# Side-chain edits to a minibinder against archaeal translation initiation factor 1A

The binder covered a surface of translation initiation factor 1A from Euryarchaeota that comprised a basic loop bearing a tryptophan, a neighbouring strand and the start of a helix. The 74-residue minibinder met this surface with its own strands, helices and connecting loops.

Target sequence: MNNKKFVKHKKKSNNTEEVIRVYIPKKEKRELFGLVEQRLGSNHLRIRCSDGVTRICRIPGRLKGGRWLKEDSLVVVTPWEVQDSKGDITWIYTKPQRDWLIRNGYLKNII

Starting binder sequence: MEEYYLLPVDILGDQYFYVPIPKGSSEEEVYEIAAKWFRENLDGVDEEDVEEFLELVREAYEKGNIEYSYYELQ

Here is the predicted structure of the unmutated complex.
């Protein structure tokens, strides 16, 4: 069964409400919000995570368009168990989703 | 009232971008709409990024999987 957690968001129009879920990192999976600070080349990014740690994260091989992750892209990071200074990117947000998360106070520790 | 479907574009194996496409759009219109959507929904993307995204859109379109909004926009 899909165990992803989502938050419903609303379009600005008063005559429509779109059911678009915004994924929220799960603490039980050690997931964190991450803001991309810099591309380091060769599929690596420096990412400031919501626990206050900046990590070097590898773009996963399953990500079909990882080159479009830039400075200020918002992602979900799962730190490596053995090496906490590194992590994997496990979710990618669009700009509207990032803006929604900012407006709703989810990103206070990194923005 | 305009009806549209959500084209599910697989970007991470278990995450999709959903691109709203008006019903009745031609294939060429689907690619034009998806490119515009991508530029509007991702910051700082360049032409190579758009071309890469459109290959994923092609895969999604050829699969024919379509998700409709639960609520029609008025």
């Amino acid at each position: 069964m899909n165990n992803k957690k989502f938050v419903k968001h609303k379009k600005k129009s008063n005559n429509t409400e779109e059911v678009i879920r915004v994924y929220i990192p799960k603490k039980e999976k050690r997931e964190l919000f991450g803001l991309v600070e810099q591309r380091l080349g060769s599929n690596h990014l420096r990412i400031r995570c919501s626990d206050g740690v900046t990590r070097i994260c590898r773009i996963p091989g399953r990500l079909k368009g990882g080159r479009w992750l830039k400075e200020d892209s918002l992602v979900v990071v799962t730190p490596w168990e053995v090496q906490d200074s590194k992590g994997d990117i496990t979710w990618i947000y669009t700009k509207p989703q990032r803006d929604w998360l900012i407006r709703n106070g989810y990103l206070k520790n990194i923005i | 009232m305009e009806e549209y479907y959500l084209l599910p574009v697989d970007i991470l194996g278990d995450q999709y971008f959903y691109v709203p496409i008006p019903k009745g759009s031609s294939e060429e219109e689907v690619y034009e709409i998806a490119a515009k959507w991508f530029r509007e929904n991702l910051d700082g993307v360049d032409e190579e990024d758009v071309e890469e995204f459109l290959e994923l859109v092609r895969e999604a379109y050829e699969k024919g999987n379509i998700e409709y909004s639960y609520y029609e926009l008025q």

All structures and binding effects described here were computed, and none was measured. Each variant was made from and compared with the template, meaning the best design up to that point. Edits always refer to binder residues.

## The binder helices and nearby loops

L56→F enlarged a leucine in the binder's second helix that lay against target K64 and W68. With this edit made, the binder was predicted to bind worse, and the template was kept. The phenylalanine touched the same residues, but the binder shifted on the target, suggesting that the rigid ring fitted less easily than leucine.

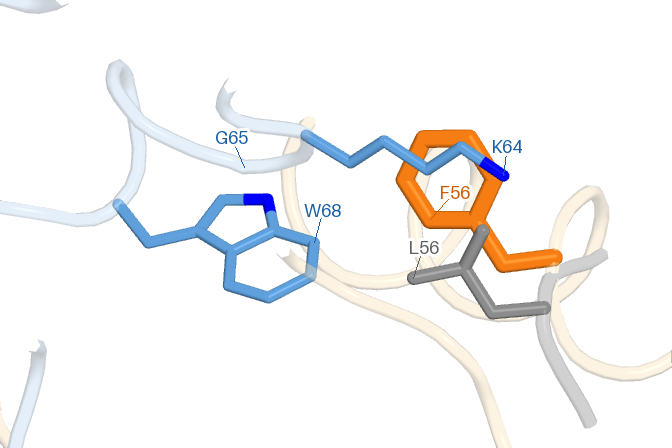
L56→F beside target K64, G65 and W68, with the old side chain in gray, the new one in orange and target residues in blue. In every panel, a dashed line is a polar contact in that particular model; the description keeps to bonds found in a majority of the models.

N41→T + D43→K altered the first helix and the following loop. Binder N41 had formed a backbone hydrogen bond with target K95 and touched P96, while binder D43 had formed salt bridges with target K95 and R98. In the computational screen, the pair was predicted to weaken binding greatly and was dropped. The threonine kept the backbone bond, and the lysine paired with target D72 but sat near R98. Charge repulsion was a plausible cause, although the edits were not separated.

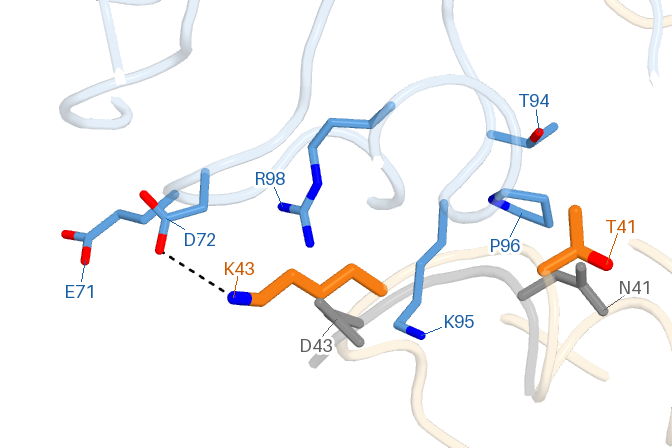
N41→T + D43→K with target D72, T94, K95, P96 and R98.

D14→N removed the charge from a loop residue that only grazed target W91. For this variant, the predicted strength of binding shrank sharply, and the aspartate stayed. The asparagine rested on W91, but the binder moved, gaining some contacts while its L12, Q15 and L56 lost their packing against target L63, I92 and K64, respectively. The local contacts did not explain so large an effect.

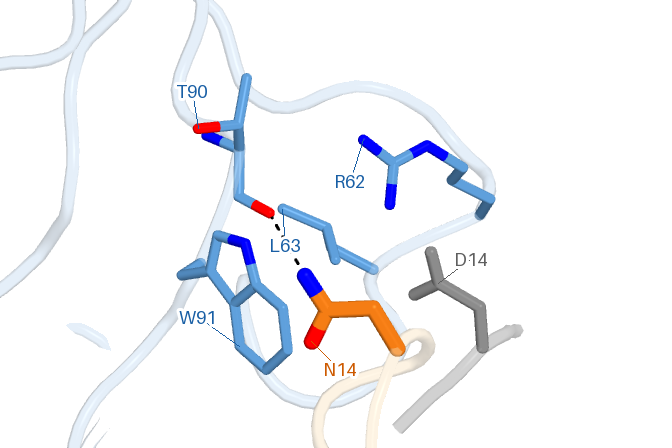
D14→N near target R62, L63, T90 and W91, with the old binder overlaid on the new pose.

L42→A + L73→R changed two loop residues, neither in lasting contact with the target. The modelled variant behaved as a binder roughly equivalent to the template and was not adopted. Neither new side chain engaged the target. In a shifted pose, binder D10 gained a salt bridge and a backbone hydrogen bond with target R62, while binder F53 and L56 left target W68 and K64, respectively. These changes may have offset each other.

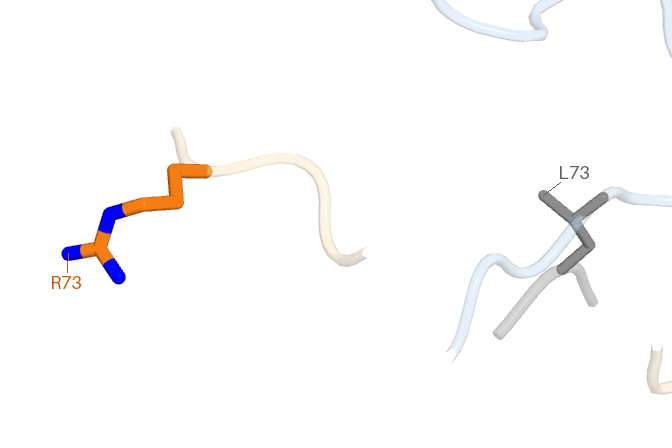
L73→R, with the old binder overlaid on the new pose and no target residue near enough to draw.

L42→M placed a flexible, unbranched side chain where leucine had made no persistent contact. The edit improved predicted binding, and this variant became the template. The methionine reached target W68 and T94, and binder D10 again engaged target R62, although some packing was lost elsewhere. Because the R62 interaction had also appeared in the alanine variant without a net benefit, the methionine's own packing was the likelier source of the gain.

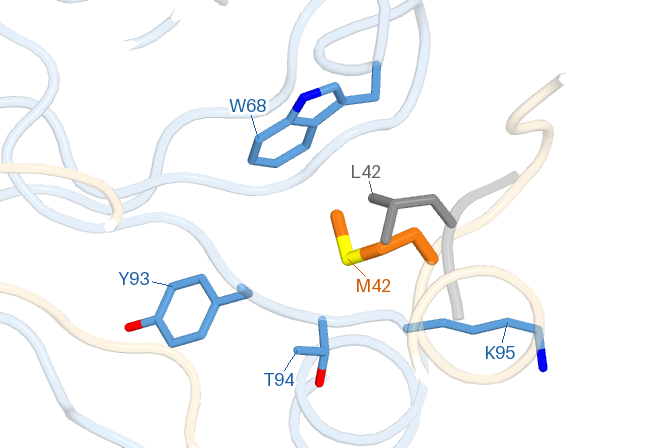
L42→M with target W68, Y93, T94 and K95.

## The target strand and basic loop

Q15→M + N41→W replaced two amides with hydrophobic side chains. Q15, in the binder's second strand, had rested on target W91 and hydrogen-bonded to the backbone of I92, while binder N41 had bonded to the backbone of target K95. When both edits were made, the binder was expected to bind far worse, so neither was kept. The tryptophan retained the backbone bond and covered target T94 and P96. The methionine touched W91 and I92 but lost the hydrogen bond, a loss that extra packing may have failed to repay.

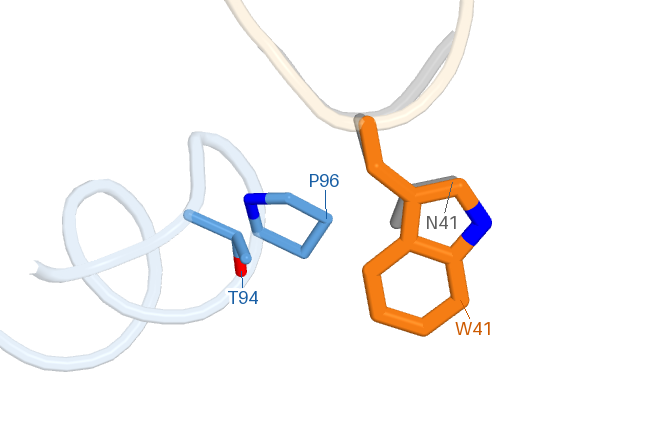
N41→W with target T94 and P96.

D10→E + E52→R lengthened the first-strand aspartate that paired with target R62 and reversed the charge of a second-helix glutamate that bonded to the backbone of target G65 and G66. The screen predicted much weaker binding, and the template stood. Binder E10 paired with target K64 instead, binder R52 lost the glycine bonds and lay near target R67, and binder L12 came away from target P60, W91 and I92. Either repulsion from the basic loop or the displaced packing could have contributed.

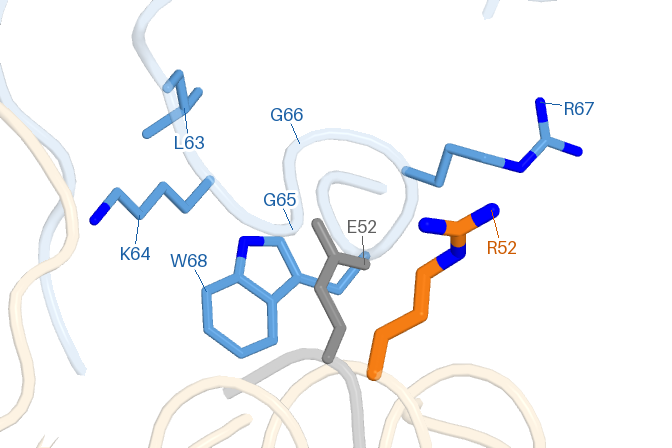
E52→R beside the target loop from L63 to W68.

## The binder loops and second strand

Y71→A removed a ring from a loop near the binder's C-terminus that had no stable contact with the target. The computed strength of binding persisted at about the same level, and the tyrosine was retained. The alanine was likewise out of contact, and binder E52 gained a contact with target G65. The ring appeared to contribute little to the interface.

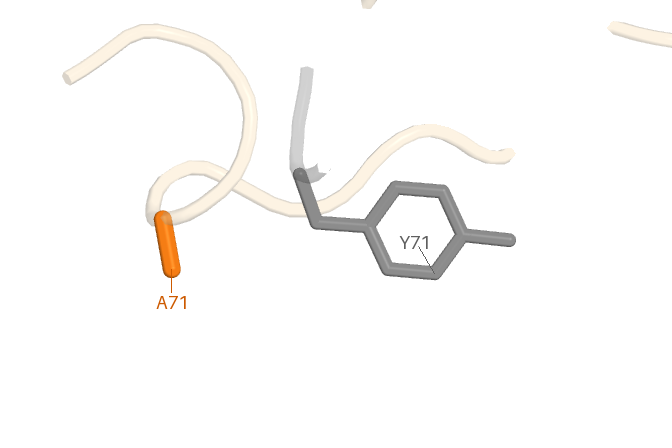
Y71→A, with the old binder superimposed on the new pose and no target residue within drawing range.

M42→N + Y71→I combined another edit at that peripheral site with a polar replacement for the methionine lying on target W68 and T94. The variant behaved as a compromised binder in the predictions and was set aside. The asparagine still touched W68 but no longer reached T94. Since position 71 had tolerated alanine, the shorter, more polar residue at 42 was the more probable cause.

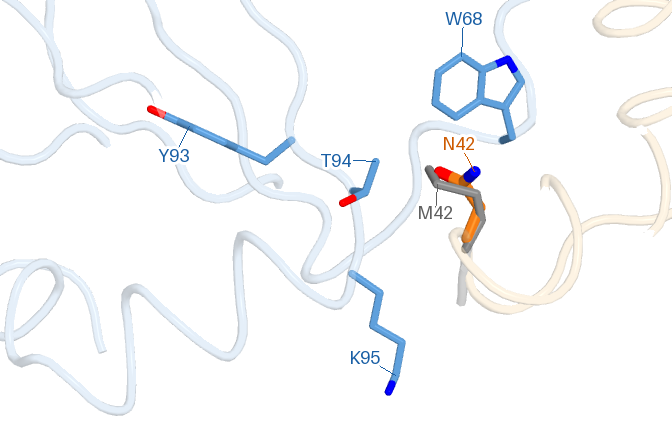
M42→N with target W68, Y93, T94 and K95.

Q15→L + D43→Y replaced the glutamine bonded to the backbone of target I92 and the aspartate paired with target R98. The edits weakened predicted binding severely and were discarded. The leucine lay on target W91 and I92 without a hydrogen bond. The tyrosine contacted target D72, K95 and R98, exchanging the salt bridge for a hydrogen bond, and binder D10 let go of target R62. Added packing again seemed a poor substitute for the original polar interactions.

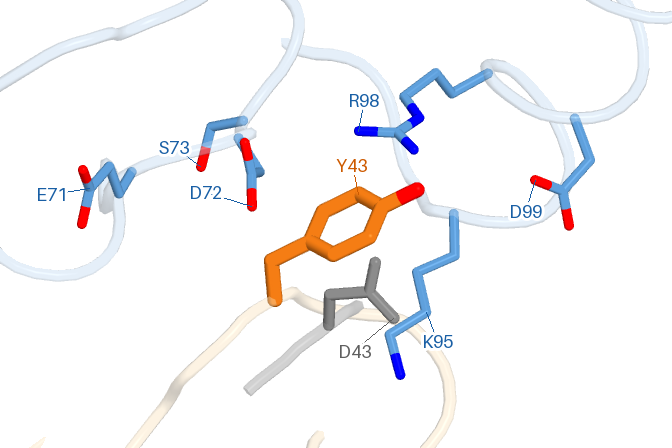
D43→Y among target E71, D72, S73, K95, R98 and D99.

F17→V shortened a second-strand residue whose ring lay against target W68 and T94. With valine in place, the binder was predicted to bind far worse, and F17 was kept. The valine lost W68 and only brushed T94, while binder E52 lost its bond to target G66 as the pose changed. The small side chain probably left a gap beside the target tryptophan.

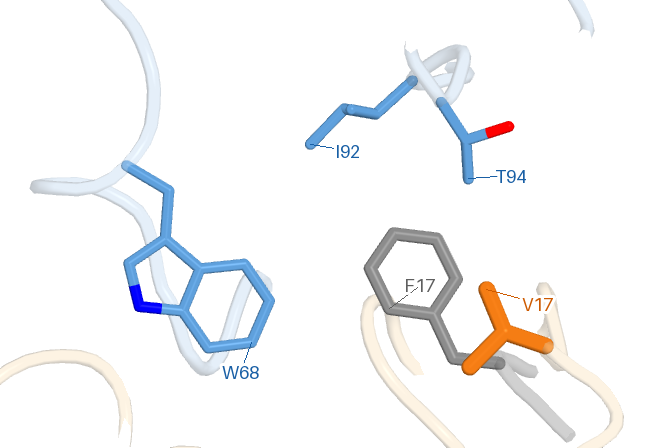
F17→V with target W68, I92 and T94.

M42→Y put an aromatic ring in place of the methionine that bridged target W68 and T94. In the screen, it was predicted to weaken binding and was not carried forward. The tyrosine kept both contacts and added a hydrogen bond to the backbone of target Y93, so the contacts alone did not account for the decline. A rigid ring may have conformed to the site less well than methionine.

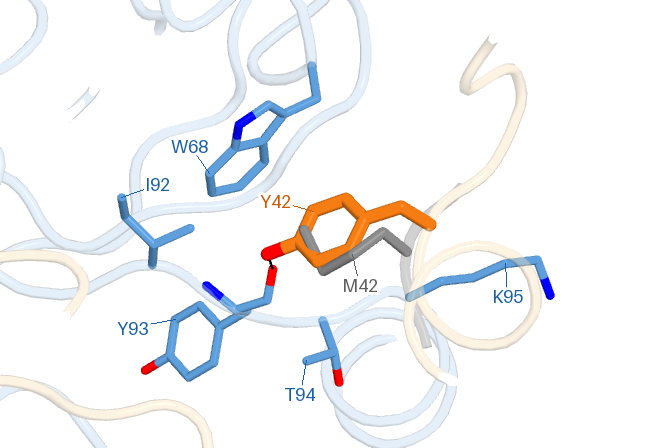
M42→Y with target W68 and the stretch from I92 to K95.

I11→E introduced a charge at a loop position in light contact with target R62, L63, W68 and I92. The modelled strength of binding fell steeply, and the isoleucine remained. The glutamate lay against R62 and formed a backbone hydrogen bond with it, but no salt bridge. Neighbouring binder L12 lost target P60 and T90, suggesting that a charge in this partly hydrophobic setting had drawn the loop out of position.

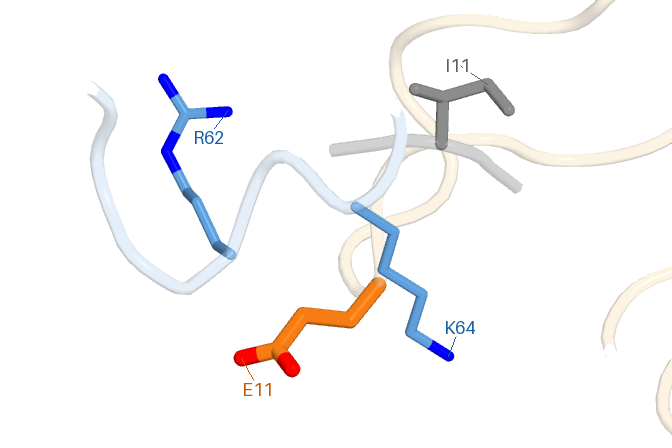
I11→E near target R62 and K64, with the old binder overlaid on the new pose.

Q15→N + Y68→P shortened the amide that touched target W91 and bonded to I92, and placed proline at a binder loop position with no sustained target contact. The variant behaved as an improved binder in the predictions and became the template. The asparagine preserved both interactions. Binder I11 gained a backbone hydrogen bond to target R62, and binder F17 and N41 gained packing on target I92 and P96, respectively. The shorter amide may have drawn the chains closer, or proline may have stiffened the binder, but neither edit was tested alone.

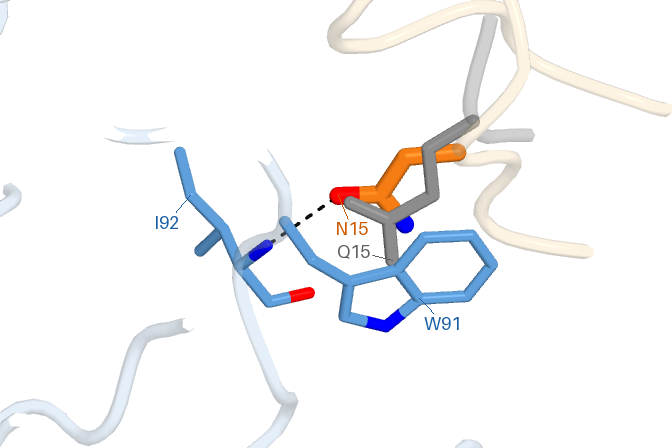
Q15→N with target W91 and I92.

D14→P replaced the loop aspartate that skimmed target T90 and W91. It had essentially no effect on predicted binding and was not adopted. The proline settled against W91, and binder L12 regained target L63. The negative charge was therefore apparently dispensable in this template, which argued against charge loss as a full explanation of the earlier asparagine result.

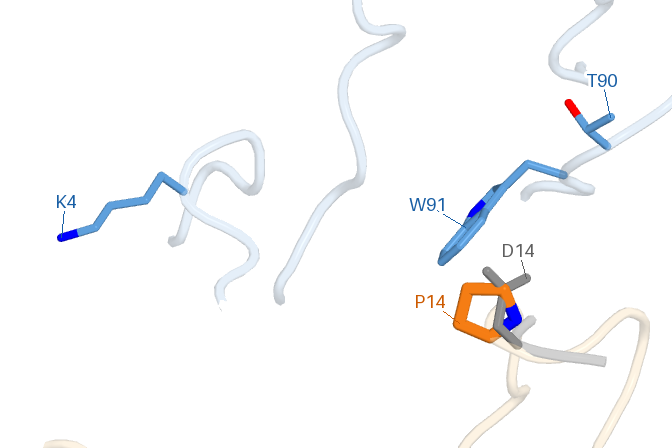
D14→P with target K4, T90 and W91.

## The surface around target R67 and W68

F17→W + E48→D enlarged the ring lying on target W68, I92 and T94 and shortened a second-helix glutamate resting on target R67. With these edits made, the binder was expected to bind far worse, and both were rejected. The tryptophan added contact with target W91 and a hydrogen bond to the I92 backbone, while the aspartate made a backbone hydrogen bond to R67. However, binder D10 and I11 lost their bonds to target R62. The larger ring may have forced this rearrangement, although its role was not isolated.

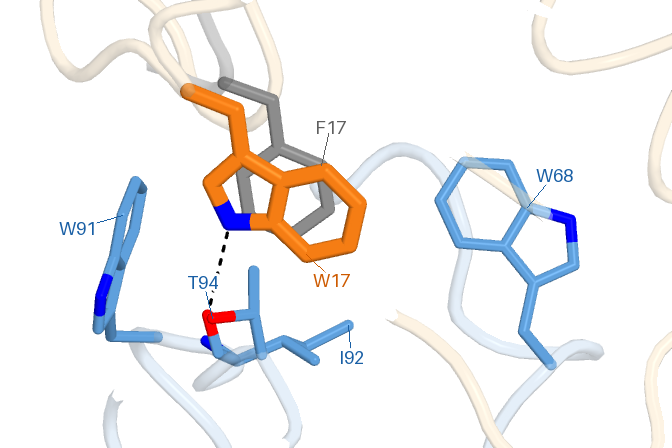
F17→W with target W68, W91, I92 and T94.

E48→K reversed the charge of the same glutamate beside target R67. The screen predicted about the same binding, leaving the template unchanged. The lysine still leaned on R67 despite their like charges, perhaps because two long, flexible side chains could keep their charged tips apart.

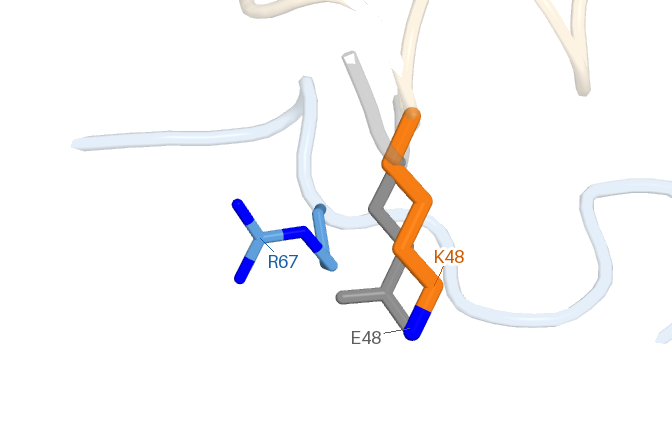
E48→K with target R67.

M42→W + E72→M replaced the methionine on target W68 and T94, along with a loop glutamate in glancing contact with target R21. For this variant, the predicted strength of binding shrank greatly, and neither edit was retained. Binder M72 only brushed target V19 and R21. The tryptophan spread over target W68, L69, Y93 and T94 and bonded to the W68 backbone, but binder D10 and I11 again lost their bonds to target R62. Bulk at one site had plausibly disturbed the fit at another.

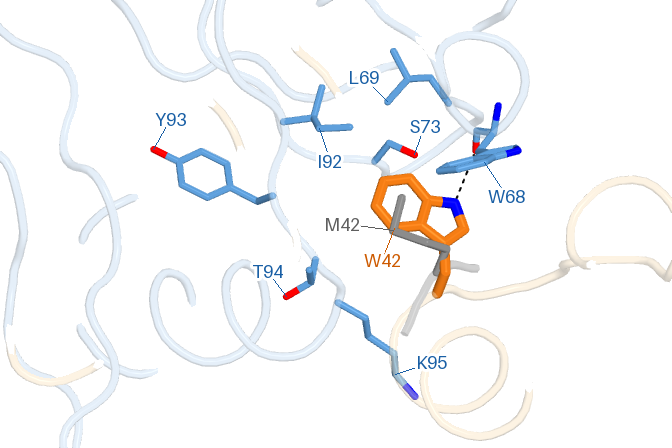
M42→W among target W68, L69, I92, Y93 and T94.

## The interface as a whole

The best design carried L42→M + Q15→N + Y68→P. It was predicted to bind far better than the starting binder, and its interface was modelled with confidence.

Final binder sequence: MEEYYLLPVDILGDNYFYVPIPKGSSEEEVYEIAAKWFRENMDGVDEEDVEEFLELVREAYEKGNIEPSYYELQ

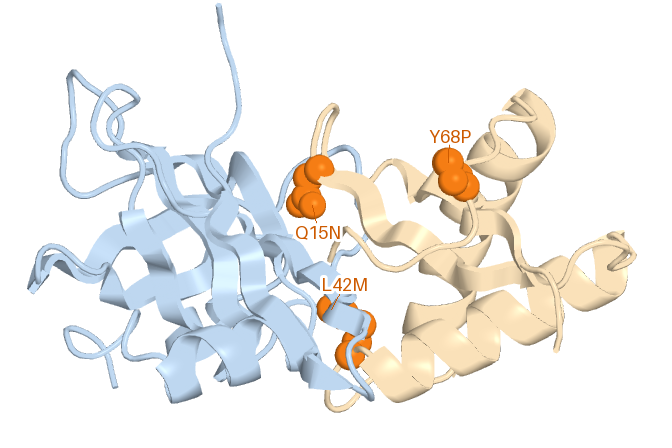
The final complex, with the target in pale blue, the binder in pale orange and side chains that differ from the start as orange spheres.

The predictions favored a closely fitted hydrophobic group around target W68, formed by binder F17, F38 and M42. Phenylalanine suited position 17 and flexible methionine suited position 42, whereas variants with smaller or bulkier residues there fared less well. Binder L12 supplied further packing on target P60, T90, W91 and I92, and beside it isoleucine was preferred to glutamate at position 11.

Around this group, the predictions favored specific polar partners. These included an amide at binder position 15 for the backbone of target I92, aspartate at 43 for target R98, aspartate at 10 beside target R62, and glutamate at 52 for the backbone of target G66, although each preference rested on paired edits. The unedited binder residues D49 and E59 formed salt bridges with target K70 and R62, respectively. Binder positions 48 and 71 tolerated some change, while position 14 accepted proline but, in the starting design, not asparagine. The changes to avoid, on these predictions, were positive charge at 43 or 52, hydrophobic replacements at 15, and larger aromatic side chains at 17, 41, 42 or 56, even where they added contacts.